Designing a minibinder against NrdR

A lone cysteine sits among the hydrophobic helical residues and charged loops of this site on NrdR, a bacterial transcriptional repressor. The binder facing it has 74 residues in three helices. Nothing here is measured in a laboratory: the structures and all effects on binding are computed predictions.

Target sequence: MLCPFCNHGELKVIDSRNAPESNAIKRRRECLRCSQRFTTFETVELTVQVLKRDGRYENFQESKLVNGLKAASSHTRIGQEQVQAIASNIKQDLLGKQNREISTKEIGELVMKYLKKADMIAYIRFACVYRRFKDVGELMEVLLSATPDGEKQT

Starting binder sequence: MSPEARRFLRRVDRFAEELARSTDGAEERFRQLIAVFEVARLKFTVREEYEKAGEIGVAIYRLRRALRRARAAQ

Backbone model:
């Protein structure tokens, strides 16, 4: 952290207080070079680790999820606001987990859950990318799940 | 033809009928579904699973036929 006035790197904390409404620590700081004082807020940043199929970990990025949803929903009934809402709901579900680690498989299942309610073509398109179908029977199961006429319970 | 392939093709036909009853953009939605099945066919072809790719090829033919019928009904 650098002084916002002179860019010096050595600062001291002169006061610290909890800010419970913001889930933050409010700190008063003084630059050791120019003696200017300023306030900083320390907040909790929660990240979700994504376990890829190859065993690598990467940080969950909401922007990647949004881009995937946009690609699946192109020229469908799913608008941009609904894409953002779906992405936000998935992010909140992931942040609520005790273990902030999730596989790409689990993310895919969450996406399919939301797409299934929103648009049948987007659901099928995403399923074809996400699932490595072993045979056409698995593709048939996706089609069955996408049909609105009789699939009230699952 | 296997029992699984027969069930798959019947489901494709039923889905095509439901898609044709869609109020908006039925032609574009047929094209989107055909494009998805083309990708699936390519994936099976690359894996050298030609019988499964062929089954999807039949499904694509049926979807294209349904699209032609939807155009003619205008």
């Amino acid at each position: 952290m650098l002084c916002p006035f002179c860019n010096h790197g050595e600062l001291k904390v002169i006061d610290s207080r909890n800010a419970p409404e913001s889930n933050a620590i409010k700190r008063r700081r003084e630059c050791l070079r120019c003696s200017q004082r300023f306030t900083t807020f320390e907040t909790v940043e929660l990240t979700v680790q994504v376990l890829k199929r190859d065993g690598r970990y990467e940080n969950f990025q909401e922007s990647k999820l949004v881009n995937g949803l946009k690609a699946a929903s192109s020229h469908t009934r799913i608008g941009q606001e609904q894409v953002q809402a779906i992405a936000s709901n998935i992010k909140q579900d992931l942040l609520g987990k005790q273990n902030r680690e999730i596989s790409t498989k689990e993310i895919g299942e969450l996406v399919m859950k939301y797409l299934k309610k929103a648009d049948m073509i987007a659901y099928i398109r995403f399923a074809c990318v996400y699932r490595r179908f072993k045979d056409v029977g698995e593709l048939m199961e996706v089609l069955l799940s996408a049909t609105p006429d009789g699939e009230k319970q699952t | 033809m296997s029992p699984e392939a027969r069930r798959f093709l019947r489901r494709v036909d039923r889905f095509a009928e439901e898609l044709a009853r869609s109020t908006d953009g039925a032609e574009e939605r047929f094209r989107q579904l055909i494009a998805v099945f083309e990708v699936a066919r390519l994936k099976f072809t690359v894996r050298e699973e030609y019988e499964k790719a062929g089954e999807i090829g039949v499904a694509i033919y049926r979807l294209r036929r349904a699209l032609r019928r939807a155009r003619a009904a205008q």

At the start, binder helix 2 lies across that cysteine, C128, and the nearby target residues I121 and I124. Helix 1 covers the target's M140 and L143, while helix 3 reaches its V136. Each round begins from the best design so far and is judged against it.

Round 1. Problem: What does A66→V, a slightly larger hydrophobic side chain in binder helix 3, do? Solution: It brings a predicted gain and is kept. Neither alanine nor valine has a lasting contact with the target, so the interface does not explain the result. Valine may improve packing within the binder itself.

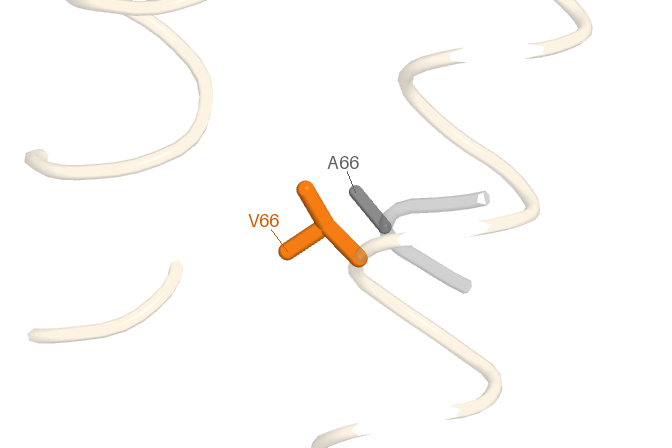
A66→V, with the old side chain in gray and the new in orange; target residues, blue in other close-ups, are too distant to appear. The close-ups each come from a single predicted structure, whose polar contacts are dashed; the text counts only contacts that most of the models share.

Round 2. Problem: How does the design respond when R47→Q removes a positive charge from helix 2? Solution: Predicted binding is much weaker, and R47 stays. Although it lies near the like-charged target R132, this arginine rests against that residue and hydrogen bonds to the backbone of target F133. The glutamine variant cannot be placed reliably on the target. Arginine's reach may be worth more than its charge repulsion costs.

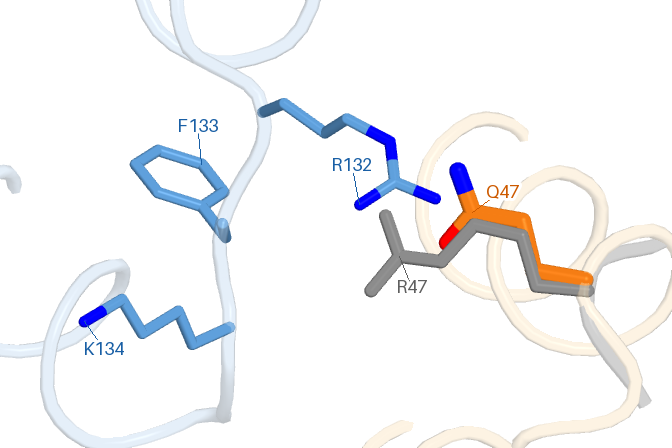
R47→Q, overlaid on the earlier design's pose, beside target R132, F133 and K134.

Round 3. Problem: What follows from E55→S, which puts a small polar residue in helix 3? Solution: A large predicted loss follows, and the change is dropped. The binder's E55 leans on target V136, whereas serine leaves the binding arrangement uncertain. That modest contact does not by itself explain so large an effect.

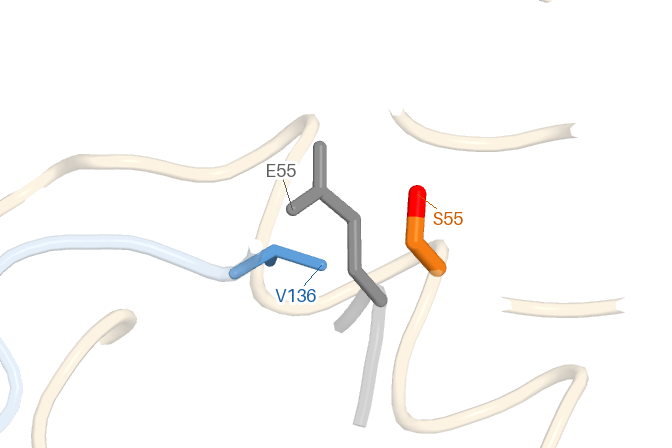
E55→S next to target V136.

Round 4. Problem: Does R29→N, a shorter, neutral side chain in helix 2, help or hurt? Solution: Predicted affinity falls sharply, so arginine remains. The binder's R29 touches target I121 and forms a salt bridge with D119, though it also sits near the target's positive R77. No dependable complex emerges with asparagine, suggesting that this version of the binder relies on some of what arginine supplies.

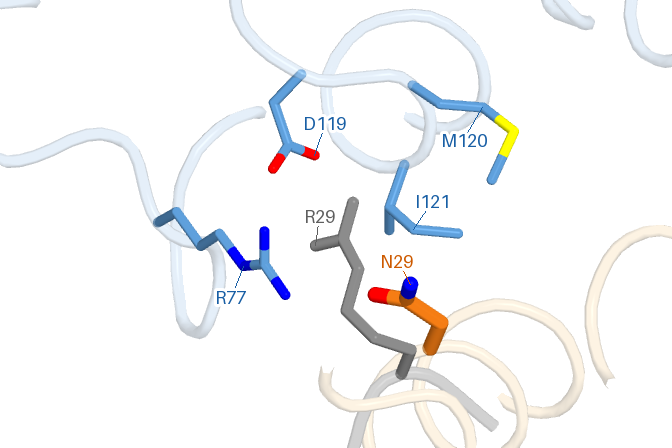
R29→N with target R77, D119, M120 and I121.

Round 5. Problem: What happens when V36→E places an acid midway along helix 2? Solution: The change is predicted to be very harmful and is discarded. Valine nestles against target I124, R125 and C128, while the glutamate variant finds no convincing position. Pairing with R125 might seem possible, but burying a charge beside I124 and C128 probably costs too much.

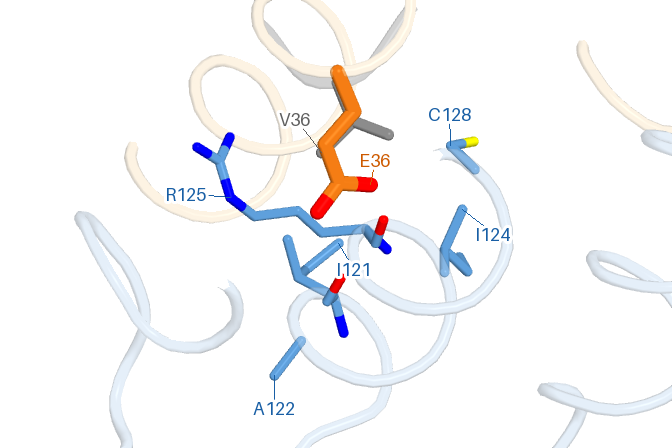
V36→E, superimposed on the earlier design's pose, among target I121, I124, R125 and C128.

Round 6. Problem: How does Q32→R, which adds length and positive charge in helix 2, fare? Solution: The modelled interaction gets much weaker, and Q32 is retained. Glutamine lies against target H75 and hydrogen bonds to its backbone. With arginine, the binder's placement is unclear. A long cation may be a poor match for a spot flanked by target R77 and R125.

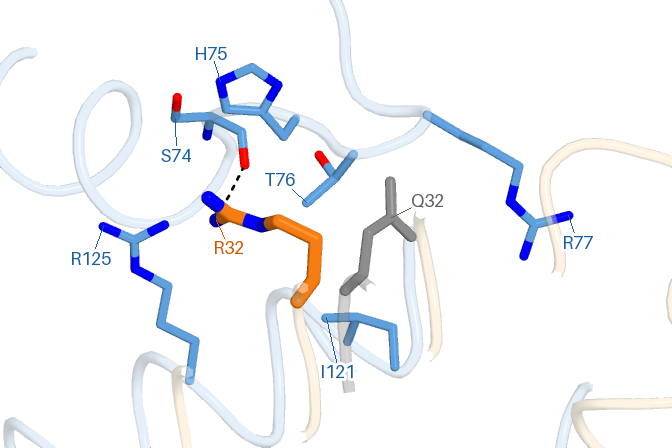
Q32→R near target H75, R77, I121 and R125.

Round 7. Problem: What comes of K43→R, an exchange of positive residues in helix 2? Solution: The predicted loss is large, so lysine stays. The binder's K43 donates a hydrogen bond to the backbone of target C128, and the arginine variant yields no trustworthy complex. Since the charge is unchanged, shape is the likely cause: the broad guanidinium group may not fit where a compact amine does.

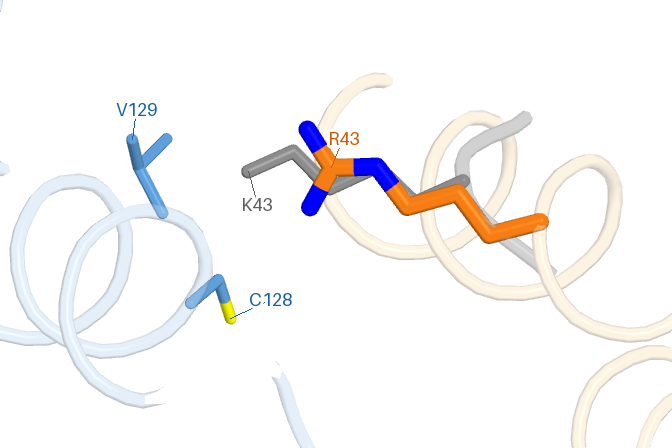
K43→R beside target C128 and V129.

Round 8. Problem: What if Q32→I makes this helix 2 position hydrophobic? Solution: Predicted binding is far weaker, and the change is set aside. Isoleucine's side chain cannot reproduce glutamine's hydrogen bond to the backbone of target H75, and the variant has no well-defined binding mode. Together with round 6, this suggests that the position suits a neutral, polar side chain.

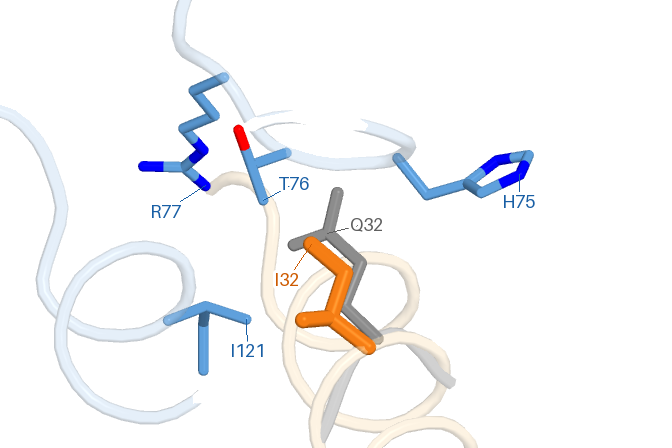
Q32→I, laid over the earlier design's pose, with target H75, T76, R77 and I121.

Round 9. Problem: How does K52→N, a short amide replacing a long cation in helix 3, affect the design? Solution: Predicted affinity rises, and N52 joins the best design so far. Lysine hydrogen bonds to the backbone of target K134 and touches D135. Asparagine bonds to the backbone of target V136 instead and sits against both D135 and V136. The shorter, less flexible side chain plausibly fits more snugly where this target loop enters a helix.

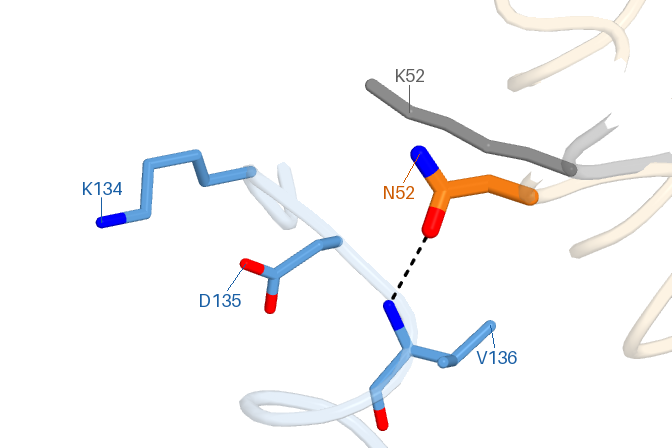
K52→N alongside target K134, D135 and V136.

Round 10. Problem: What does R29→M, long and flexible but uncharged, do in helix 2? Solution: It is predicted to be very harmful and is not kept. Methionine still meets target I121 but gives up the D119 salt bridge and the contact with R77. Elsewhere, binder Q32 switches its hydrogen bond from target H75 to R125, and binder V36 loses touch with target I124. The cost may therefore involve a wider shift of helix 2.

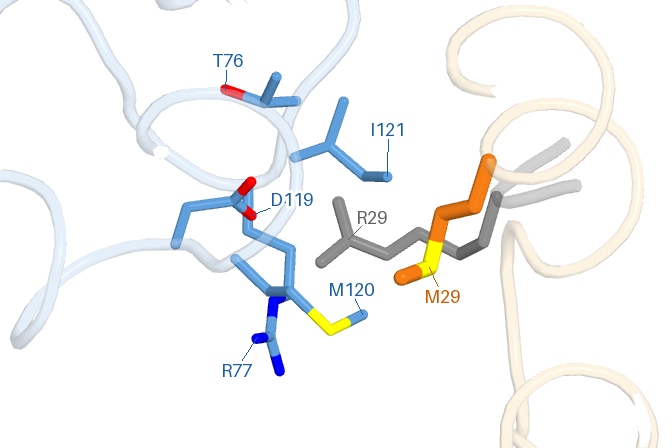
R29→M with target R77, D119 and I121.

Round 11. Problem: And R29→W, a large aromatic ring at the same position? Solution: Predicted affinity falls steeply, leaving R29 in place. Tryptophan contacts target M120 and I121, without arginine's links to D119 and R77. In helix 1, binder R11 gains a salt bridge to target E141 but lets go of L143, and binder F8 parts from target L139. The ring's local packing seems to come at the expense of the fit elsewhere.

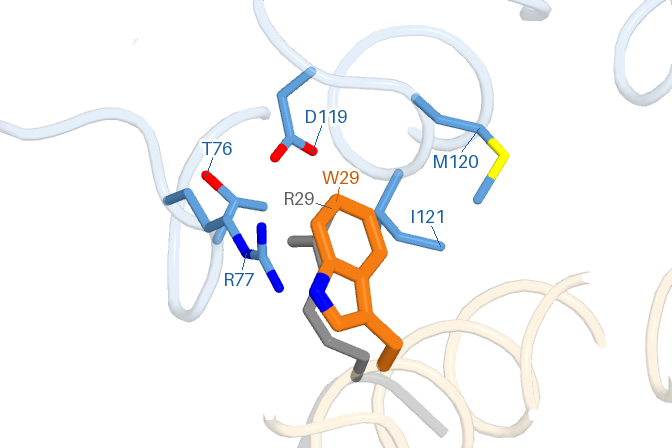
R29→W near target R77, D119, M120 and I121.

Round 12. Problem: What is the effect of V36→I, which adds a carbon in helix 2? Solution: The modelled interaction gets stronger, and I36 is carried forward. Isoleucine meets the same target residues as valine, I124, R125 and C128, and probably fills the space more fully. Binder L33 now touches target I124, and binder Q32 hydrogen bonds to R125. The gain comes even though binder F15 leaves target A146, and binder R29 loses its packing against R77 and its salt bridge to D119.

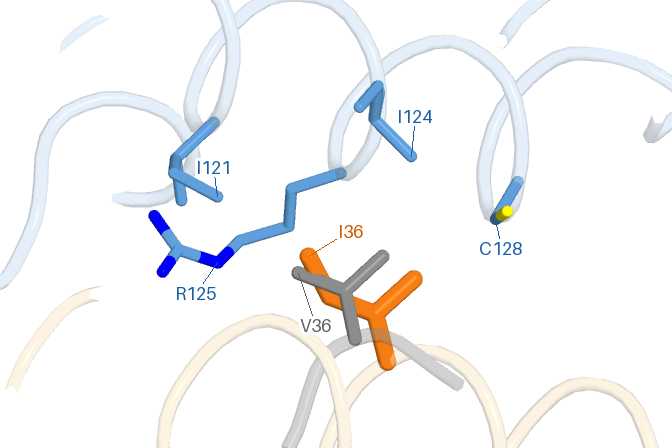
V36→I among target I121, I124, R125 and C128.

Round 13. Problem: How does I36→L, the same atoms branched differently, compare? Solution: Predicted binding is much weaker, so isoleucine stays. Whereas I36 fits against target I124, R125 and C128, the leucine variant cannot be positioned with confidence. Valine and isoleucine both branch next to the backbone, and this patch appears to prefer that shape.

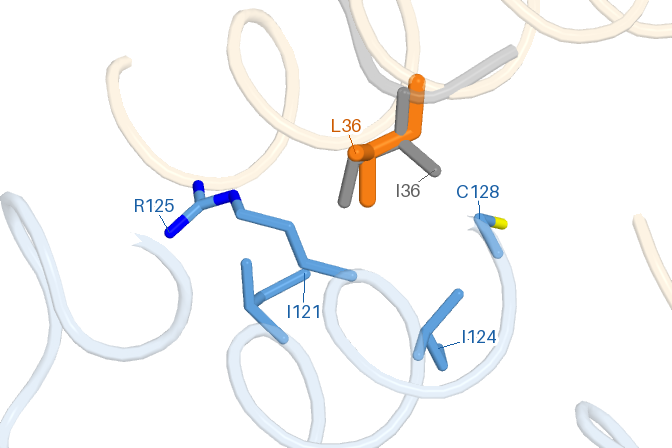
I36→L with target I121, I124, R125 and C128.

Round 14. Problem: What happens when A40→M lengthens a side chain in helix 2? Solution: The change is predicted to be harmless but offers no clear advantage, and it is not adopted. Alanine has no stable target contact, while methionine reaches target C128 and F133. Binder F15 also regains target A146. The added packing may only offset the cost of ordering a flexible side chain.

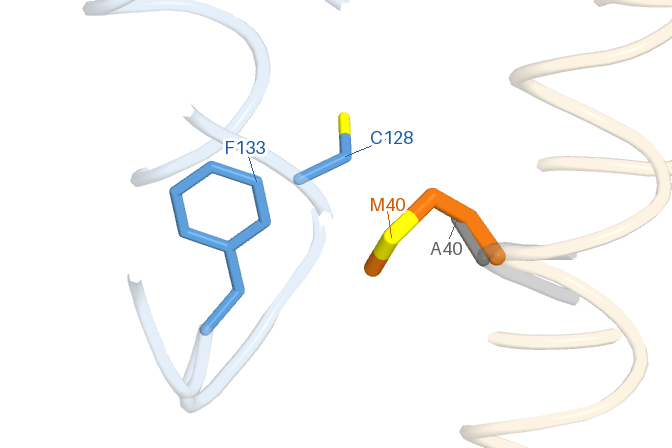
A40→M beside target C128 and F133.

Round 15. Problem: How does V12→F + F15→Q + R29→W, spanning helices 1 and 2, turn out? Solution: The result is a large predicted loss, and none of these changes is kept. Beforehand, binder V12 only grazes target L143, F15 lies against target M120, I124, L143 and T147, and R29 touches target I121. Afterwards, no reliable complex is found. Making F15 polar plausibly weakens a hydrophobic anchor, but tryptophan was also unfavorable alone in round 11, so the blame cannot be assigned.

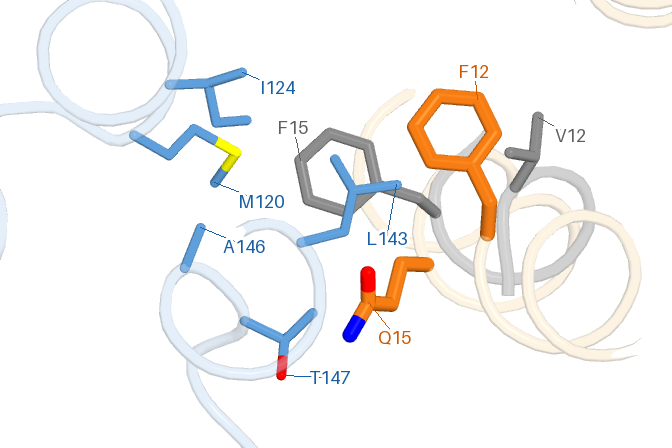
V12→F + F15→Q, overlaid on the earlier design's pose, with target M120, I124, L143, A146 and T147.

Round 16. Problem: How does E18→H + R29→N + A40→M, also spanning helices 1 and 2, turn out? Solution: The combination is predicted to be helpful and becomes the best design so far. Binder E18 sits near the like-charged target D149, whereas histidine removes that repulsion and contacts target M120, P148 and E151. Binder N29 keeps touching target I121 without placing a positive charge near R77, and M40 reaches target C128 and F133. Binder R21 also gains a salt bridge to E151, and F15 recovers target A146. No single change can take the credit. Asparagine 29 fared badly alone in round 4, so its effect appears to depend on the surrounding sequence.

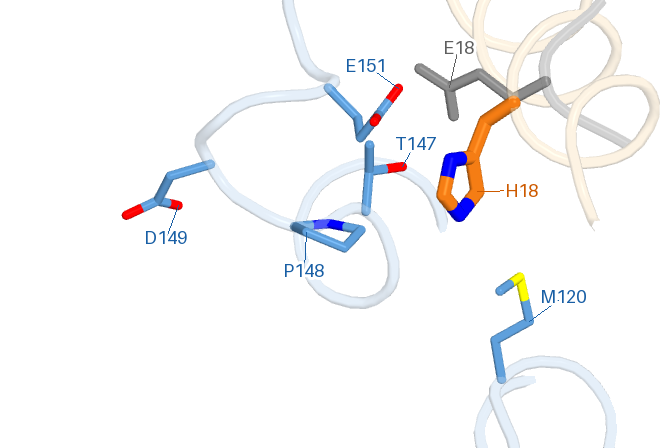
E18→H with target M120, P148, D149 and E151.

Round 17. Problem: What does E55→P, a proline in helix 3, do? Solution: Predicted affinity is essentially unchanged, and E55 stays. Proline gives up glutamate's contact with target V136, and binder F15 slips off target A146. The E55 contact thus seems dispensable in this design, and the loss with serine in round 3 remains unexplained.

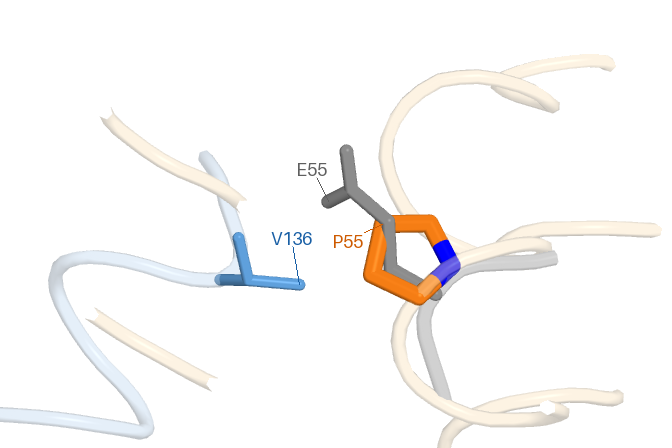
E55→P near target V136.

Round 18. Problem: What results from F44→E, an acid replacing an aromatic ring in helix 2? Solution: The modelled interaction gets far weaker, so phenylalanine is retained. Its ring spreads over target F133, K134 and D135, while glutamate merely brushes F133. Binder H18 picks up target T147, but H18 and R21 both lose target E151, and F15 loses A146. The likely causes are the missing nonpolar surface and perhaps a new negative charge near target D135.

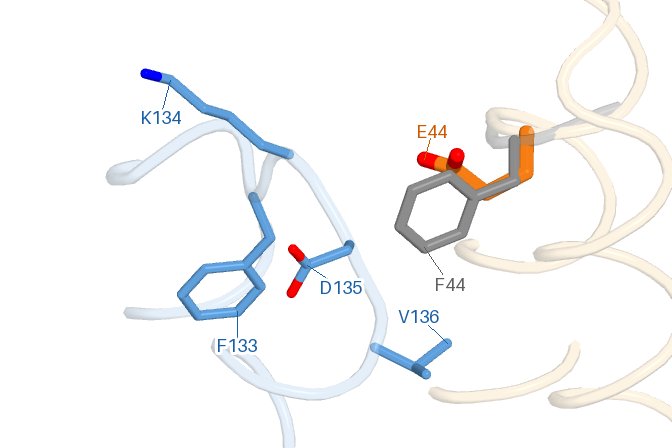
F44→E beside target F133, K134, D135 and V136.

The best design overall comes from round 16 and carries E18→H + R29→N + V36→I + A40→M + K52→N + A66→V. Its predicted binding is much stronger than that of the starting design, and its interface is modelled with confidence.

Final binder sequence: MSPEARRFLRRVDRFAEHLARSTDGAEENFRQLIAIFEVMRLKFTVREEYENAGEIGVAIYRLRRVLRRARAAQ

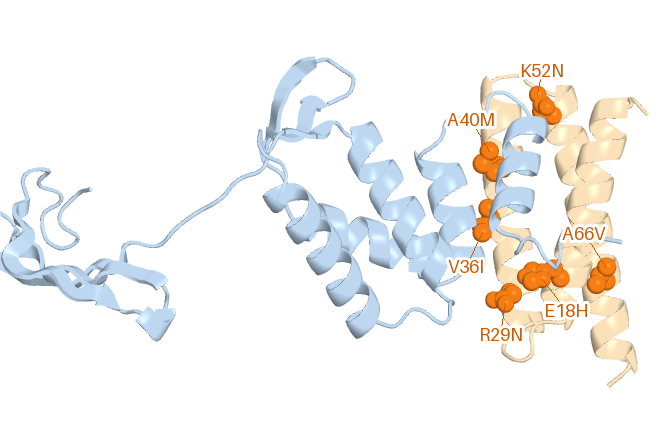
The whole final complex, with the target in pale blue, the binder in pale orange and side chains that differ from the start as orange spheres.

For this target, the predictions favor a hydrophobic center with a closely matched shape. Binder position 36 does best with isoleucine against target I124, R125 and C128, and position 44 favors phenylalanine over an acid on the target loop from F133 to D135. Binder F8, F15, L33 and F37 cover the neighboring hydrophobic surface, although none is tested alone. M40 adds packing with no clear benefit by itself.

Around that center, the predictions favor polar side chains of the proper length for hydrogen bonding: binder Q32 near target H75 and R125, and binder K43, R47 and N52 at the backbone of target C128, F133 and V136, respectively. H18 and N29 are supported only in combination with M40, while V66 is predicted to help without a steady target contact.

The predictions argue against acids at binder positions 36 and 44, arginine or isoleucine at 32, glutamine at 47, serine at 55, and the lone replacements tried at 29. Even conservative swaps need care, since K43→R and I36→L preserve charge or size and still bring large predicted losses.